The target, a PPC domain-containing protein from Mycoplasma marinum: MEYKKLNNGSIALKISIGEKIRESLTKLVADEAIKFAKIEGVGAIENVTLGFLQENGEYKTKEFKEELELLSMKGSIAGDGEIHLHVTLGKKDFSVIGGHFFEGEVIGVGEIFITILSDQSILKKQTGKDKFPTWQLK

The starting design, a minibinder of 91 residues: MSKEEKKAQHERQLIDLQIMLKSVEKQIKEVKDEVIRSRFEAAAEALAEVIESGKFTHAQYFDLDLALLDLLQAANREINAYEERQARKKQ

Predicted structure:
């Protein structure tokens, strides 16, 4: 992967063909000590694992071997570097699928914007009826 | 981060890894080839030992999470490949 720090302190990330998106982002977050940020991206990917959160708090997951258009990636970095991603993906027949994004491999282009929102982390905590940890804003 | 905040974060991360491990173990049980399933079970058991010890750093949390993700993807790929092989046998 290659990345550039921009004039506004945000990051432009290019993920190379054959590299995994979440693995690459995890490395970038560690390298740059990213605390709280917004993630957006486009690309062409394959070997994608999506999830859907079940009532018991576990993910139902599915692997998509095929080549897919990364139409949107939206996410955050919080909890001192933890990455949370959702995607919409275009199939060859132009139908759309999506879900919680676990991983995918770049086959053509992986262009990701990281908008740095703070040098302080927003921590995460699982409280009450939460099925997973969420932002602690108070 | 305060000492209390770091401890709470670690407890949360342990729960997150335990949930992911259960998801991985569930998918491994669906692997039909006994030899391949046994290899995935051994990998999951090794990760489970580190996770259940609770002795991992903040940096190691991300390594464990990525390792569980790799194993999940490997299990799902084998499930799909087996189904494809069975479908071709019916043609």
């Amino acid at each position: 992967m290659e990345y550039k720090k921009l004039n506004n302190g945000s990051i432009a990330l290019k993920i190379s063909i054959g590299e995994k998106i979440r693995e690459s982002l995890t490395k970038l977050v560690a390298d740059e000590a990213i605390k709280f940020a917004k993630i957006e991206g486009v690309g062409a990917i394959e070997n994608v694992t999506l999830g859907f959160l079940q009532e018991n708090g576990e993910y139902k997951t599915k692997e998509f071997k095929e080549e897919l258009e990364l139409l949107s990636m939206k996410g955050s970095i919080a909890g001192d570097g933890e990455i949370h991603l959702h995607v919409t993906l275009g199939k060859k027949d132009f139908s759309v699928i999506g879900g919680h994004f676990f991983e995918g491999e770049v086959i053509g282009v992986g262009e990701i914007f990281i908008t740095i929102l703070s040098d302080q982390s927003i921590l995460k905590k699982q409280t009450g009826k939460d099925k997973f940890p969420t932002w602690q804003l108070k | 981060m305060s000492k209390e905040e770091k401890k709470a974060q670690h407890e949360r991360q342990l729960i997150d890894l335990q949930i992911m491990l259960k998801s991985v173990e569930k998918q491994i049980k669906e692997v039909k080839d006994e030899v391949i399933r046994s290899r995935f079970e051994a990998a999951a058991e090794a990760l489970a030992e580190v996770i259940e010890s609770g002795k991992f750093t903040h940096a190691q949390y991300f390594d464990l999470d990525l390792a569980l993700l790799d194993l999940l993807q490997a299990a799902n790929r084998e499930i799909n490949a087996y189904e494809e092989r069975q479908a071709r046998k019916k043609q």

The binder lays its first and third helices across the site. Helix 1 meets the target around Gly79, Glu82, Leu123 and Pro133. Helix 3 covers a target helix bearing Arg22 and Thr26, then continues to a strand bearing Thr61 and Glu63. Both touch the target's Phe102. All structures and outcomes here are computed, not measured. Each mutant is built on and compared with the baseline, the best design so far.

The first mutant combines Q9R and R77K, and in the model it appears to enhance binding. On helix 1, the binder's Gln9 donates a hydrogen bond to the backbone of target Gly79, whereas arginine forms a salt bridge with neighbouring Asp80. On helix 3, Lys77 stays against target Glu63 but loses the salt bridge to it. The two effects cannot be separated, and both edits enter the baseline.

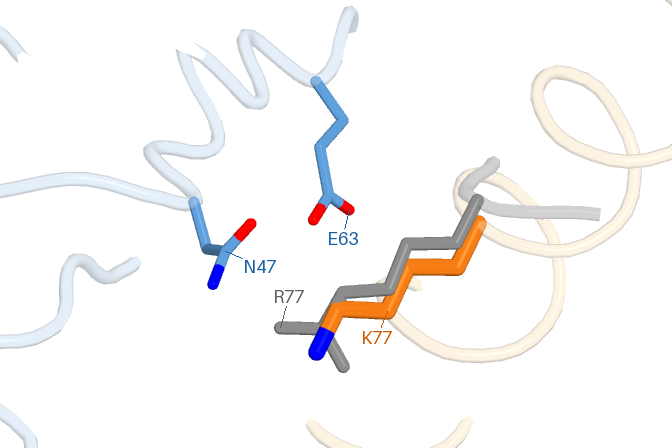
R77K beside target Asn47 and Glu63, with the old side chain gray, the new one orange and target residues blue. Each close-up shows one of several predicted models, with close polar atoms joined by dashes; some don't hold up in repeat predictions, and the text doesn't count them.

Against this baseline, E84D likely ties on predicted binding. The shorter aspartate gives up a salt bridge to target Lys65, suggesting that this pairing, late in helix 3, contributes little. The binder keeps Glu84.

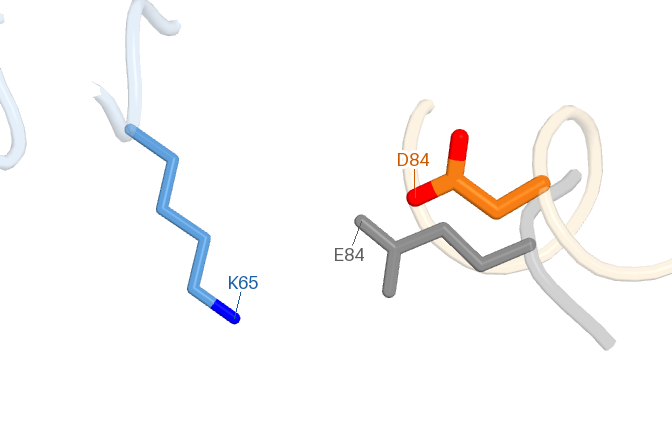
E84D beside target Lys65.

When R12S is introduced, predicted binding is greatly improved. The binder's Arg12 forms a salt bridge with target Glu82 and hydrogen bonds to the target backbone, but also brings its positive charge close to target Lys124. Serine gives up those bonds while still resting on target Lys124 and Pro133, and binder Ile15 now meets target Gln126 and Pro133. Relief of repulsion and crowding plausibly outweighs the losses. The edit is kept.

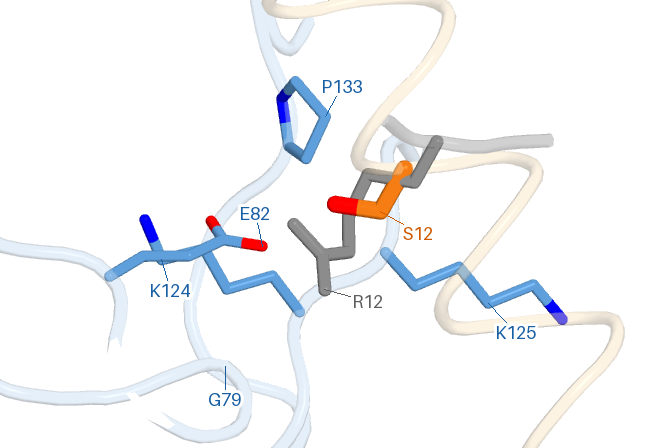
R12S among target Gly79, Glu82, Lys124 and Pro133.

Taken alone, the F62M mutant is expected to bind less tightly than the baseline. The phenylalanine on helix 3 spans target Thr26, Gly81 and Glu82, of which methionine retains only Gly81. A flexible chain seems to cover this patch less well than a broad ring, and the edit is dropped.

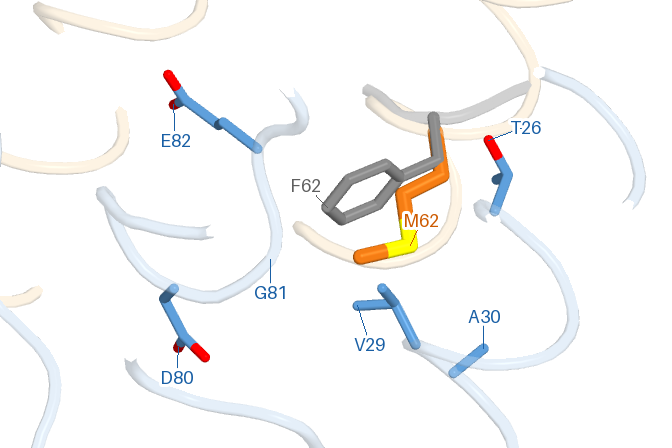
F62M among target Thr26, Gly81 and Glu82.

The binder is next altered by R9Q, D65N and N76S, and its modelled grip is greatly loosened. Gln9 finds the backbone of target Lys124 but loses the salt bridge to target Asp80. Neutral Asn65 likewise loses the bridge to target Arg22, while Ser76 trades a hydrogen bond to target Thr61 for contact with Glu63 on the same strand. Any of these losses could matter, and the baseline stands.

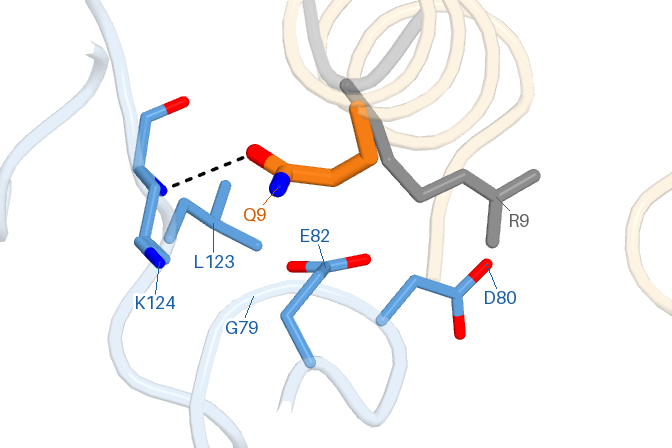
R9Q among target Gly79, Asp80, Leu123 and Lys124.

Modelling I19R appears to leave binding unaffected. The isoleucine on helix 1 lies against target Tyr59 and Phe132. Arginine keeps the latter contact and exchanges the former for a hydrogen bond to the backbone of target Gly57. The trade looks even, and the mutant is not adopted.

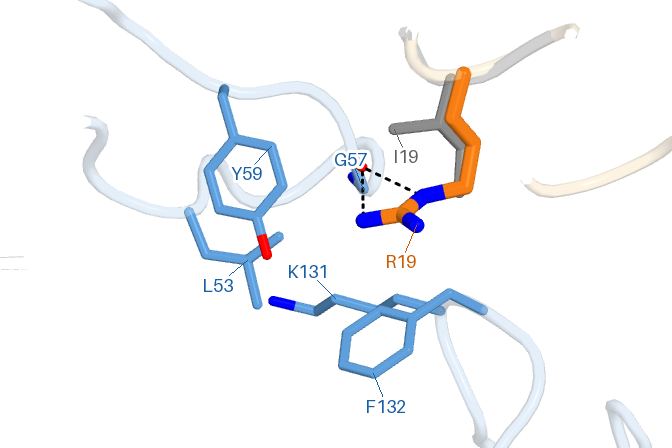
I19R near target Gly57, Tyr59 and Phe132.

Against the baseline, F62H with N80Y likely loses on predicted binding. The smaller, more polar His62 reaches target Thr26 and Gly81 but not Glu82. Farther along helix 3, Tyr80 leans on target Lys65, replacing a hydrogen bond to the backbone of target Glu63. Either edit could be responsible, and neither is kept.

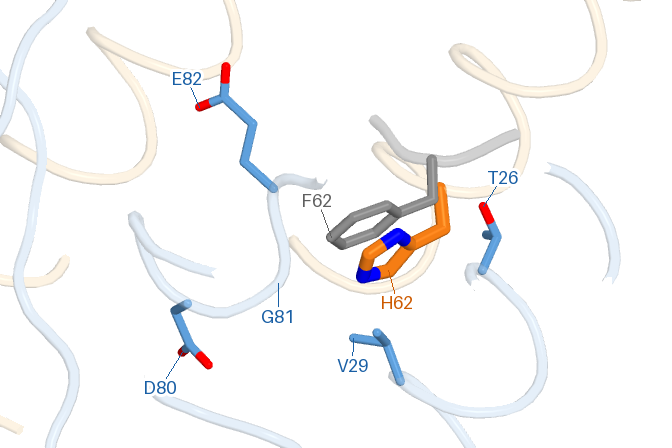
F62H among target Thr26, Gly81 and Glu82.

When D16Y is introduced, computed binding is essentially unchanged. The binder's Asp16 touches target Pro133 but sits near the like charge of target Glu82. Tyrosine removes both the repulsion and the contact, and only grazes target Arg22, so gain and loss may cancel. The baseline stays as it is.

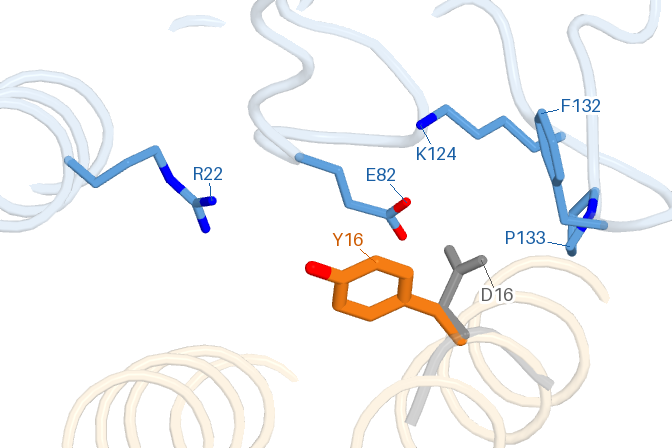
D16Y near target Arg22, Glu82 and Pro133.

The mutant carrying M1I and K22Y is predicted to bind far less tightly. At the binder's N-terminus, methionine rests on target Leu123, a hydrophobic contact that the shorter, branched isoleucine fails to keep. On helix 1, Tyr22 meets target Glu58 as the lysine does. These modest differences do not explain so large a drop. Both edits are discarded.

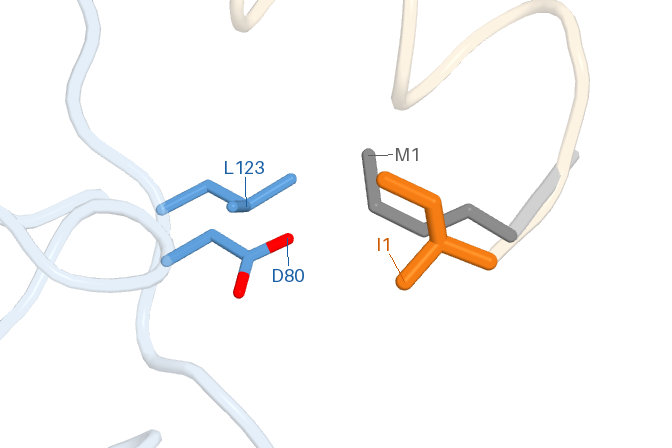
M1I near target Asp80 and Leu123.

The binder is altered by S23I and Q27L, and its predicted grip is loosened. Binder Ser23 and Gln27 form hydrogen bonds to the backbone of a target strand, at Tyr59 and Thr61 respectively, which hydrocarbon side chains cannot do. Ile23 instead lies against target Tyr59 and Phe102, but Leu27 scarcely reaches the strand. Binder Asn76 also loses its bond to target Thr61. The new packing apparently fails to repay these losses, and the pair is set aside.

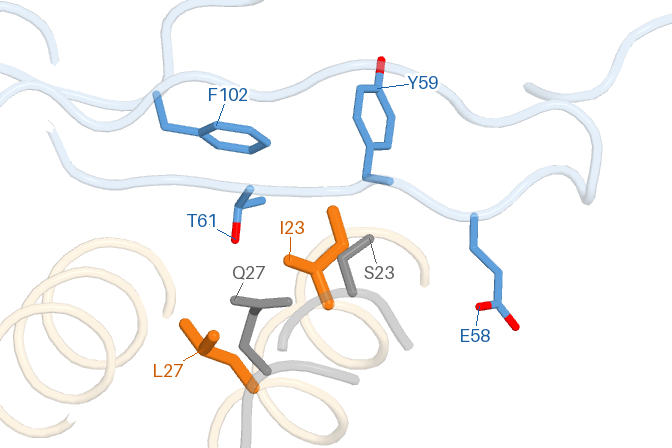
S23I and Q27L near target Tyr59, Thr61 and Phe102.

The next mutant pairs I19R with Q73V, and it appears to enhance modelled binding. Arg19 again engages target Gly57 and Phe132. On helix 3, Val73 gives up glutamine's hydrogen bond to target Thr49 and makes little contact itself, but binder Asn76, Asn80 and Glu84 gain contacts with target Lys62, Glu63 and Lys65, respectively. Since I19R alone ties, the gain points to Q73V, by itself or together with the arginine; perhaps the smaller side chain lets the helix settle closer. Both edits join the baseline.

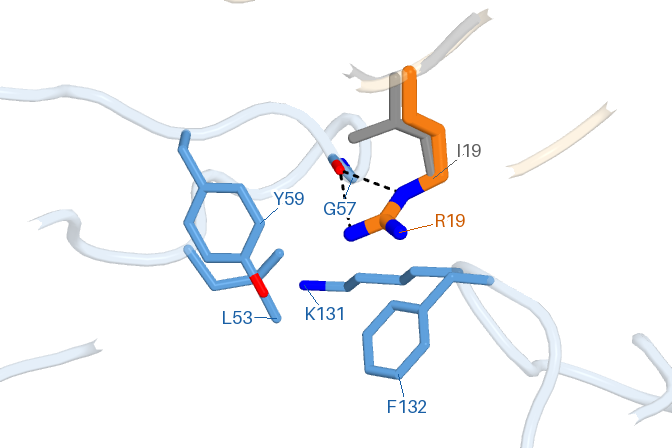
I19R near target Leu53, Gly57, Tyr59 and Phe132.

Against the new baseline, M1V with L69S likely loses on computed binding. Val1 lets go of target Leu123. In helix 3, Leu69 covers target Arg22 and Phe102, which the small serine hardly reaches. Both edits remove nonpolar contact, a plausible cause of the decline, and neither is retained.

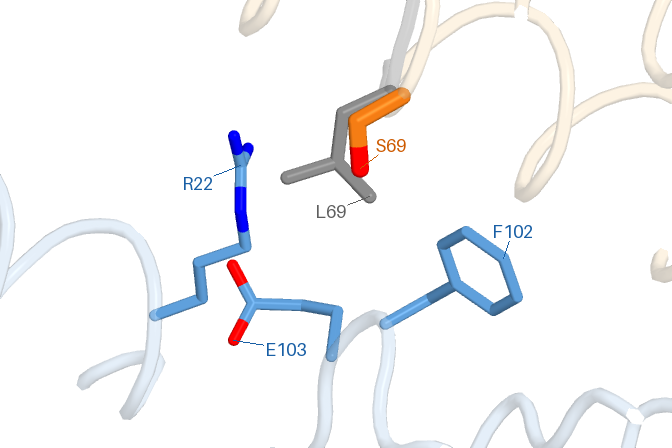
L69S near target Arg22, Phe102 and Glu103.

When N76S is introduced on its own, predicted binding is weakened. The binder's Asn76 forms a hydrogen bond with target Thr61 and fits against both that residue and Lys62. Serine is also polar but seems too short to span the gap, so asparagine stays.

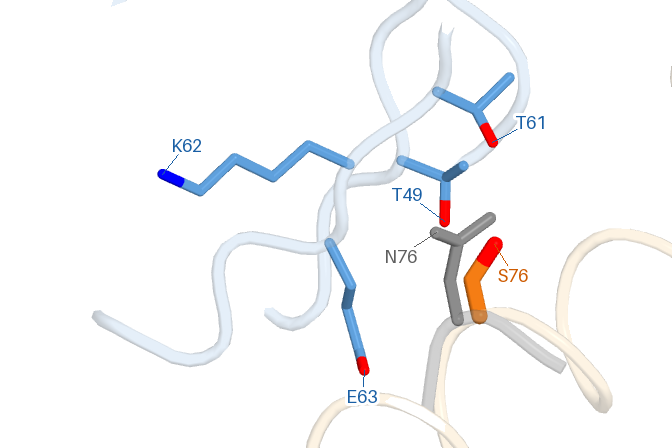
N76S near target Thr61, Lys62 and Glu63.

Taken together, D16S, M20F and S23I give a mutant expected to bind more tightly than the baseline. All lie on helix 1. Ser16 replaces the repulsion from target Glu82 with a hydrogen bond, Phe20 sets a ring in place of methionine against target Phe102, and Ile23 trades a backbone hydrogen bond for packing with target Tyr59. No single edit can be credited, although Ile23 is evidently tolerated in this company, with binder Gln27 intact. All three are carried forward.

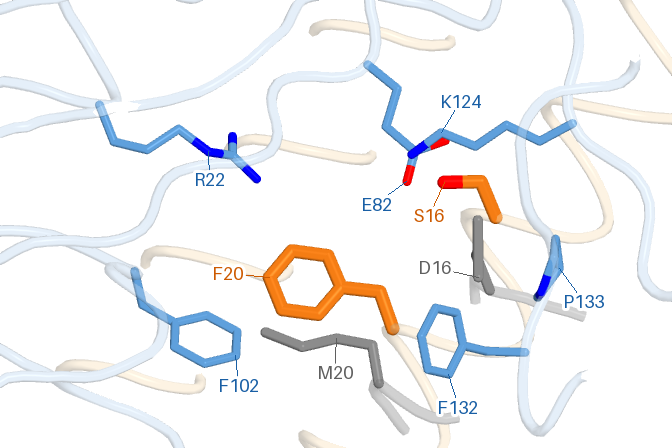
D16S and M20F near target Glu82, Phe102 and Pro133.

The binder is altered by F20Y and F62K, and its computed grip is sharply loosened. Tyr20 preserves the contact with target Phe102. In this baseline, binder Phe62 covers target Thr26, Val29, Ala30 and Gly81, whereas lysine leaves that patch and merely brushes target Asp80. A charge probably suits this largely nonpolar surface poorly, though the added tyrosine hydroxyl may also cost something. Neither edit is kept.

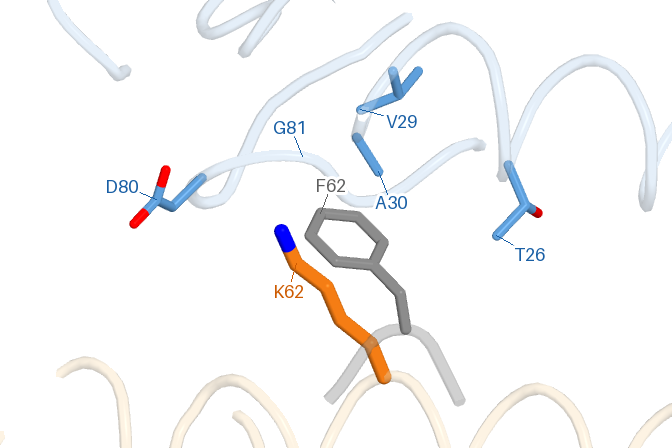
F62K among target Thr26, Val29, Ala30, Asp80 and Gly81.

Modelling L66N with V73N appears to impair binding severely. On helix 3, Leu66 lies against target Glu23 and Thr26, which asparagine only skims, and position 73 shifts from target Glu103 to Lys20. Binder Gln13, Ser16 and Gln27 also lose their hydrogen bonds to the target. Poorer packing and asparagine's low helix propensity may together unsettle the interface, and the edits are rejected.

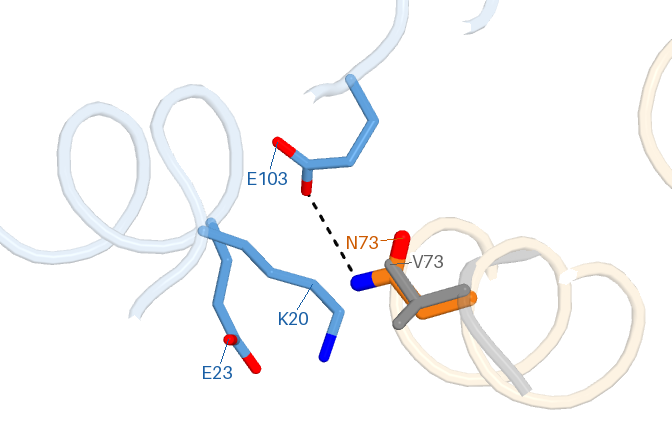
V73N near target Lys20, Glu23 and Glu103, with the old binder superimposed on the new pose.

The best design carries Q9R, R12S, D16S, I19R, M20F, S23I, Q73V and R77K. Its interface is modelled with confidence, and it is predicted to bind far better than the starting design.

Its sequence: MSKEEKKARHESQLISLQRFLKIVEKQIKEVKDEVIRSRFEAAAEALAEVIESGKFTHAQYFDLDLALLDLLVAANKEINAYEERQARKKQ

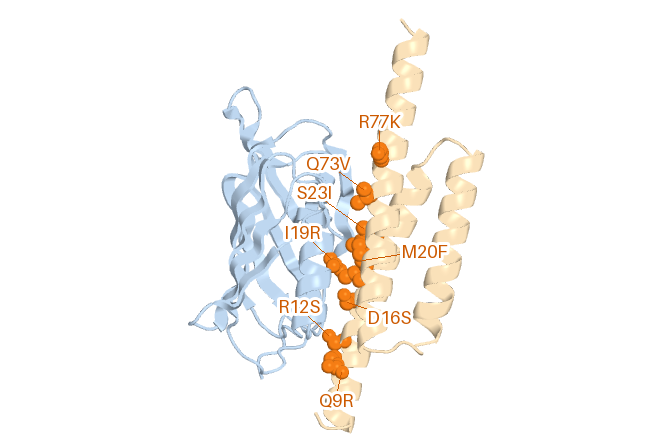
The whole final complex, with the target pale blue, the binder pale orange and the side chains that differ from the start as orange spheres.

For this target, the predictions favor a nonpolar centre bordered by well-matched polar groups. On binder helix 3, that means phenylalanine at 62 over the target patch around Thr26 and Gly81, and an asparagine at 76 long enough to reach target Thr61; single edits support both. Combined edits suggest keeping leucines at 66 and 69, valine at 73, and aspartate at 65 opposite target Arg22.

On helix 1, the clearest preference is for a small, neutral residue at 12. The favored combinations add arginine at 9 facing target Asp80, serine at 16 facing target Glu82, and hydrophobic side chains at 20 and 23 against target Phe102 and Tyr59, while retaining binder Met1 and Gln27. The predictions argue against a bulky positive charge beside target Lys124, polar replacements in the nonpolar centre, and the loss of hydrogen bonds to target Thr61.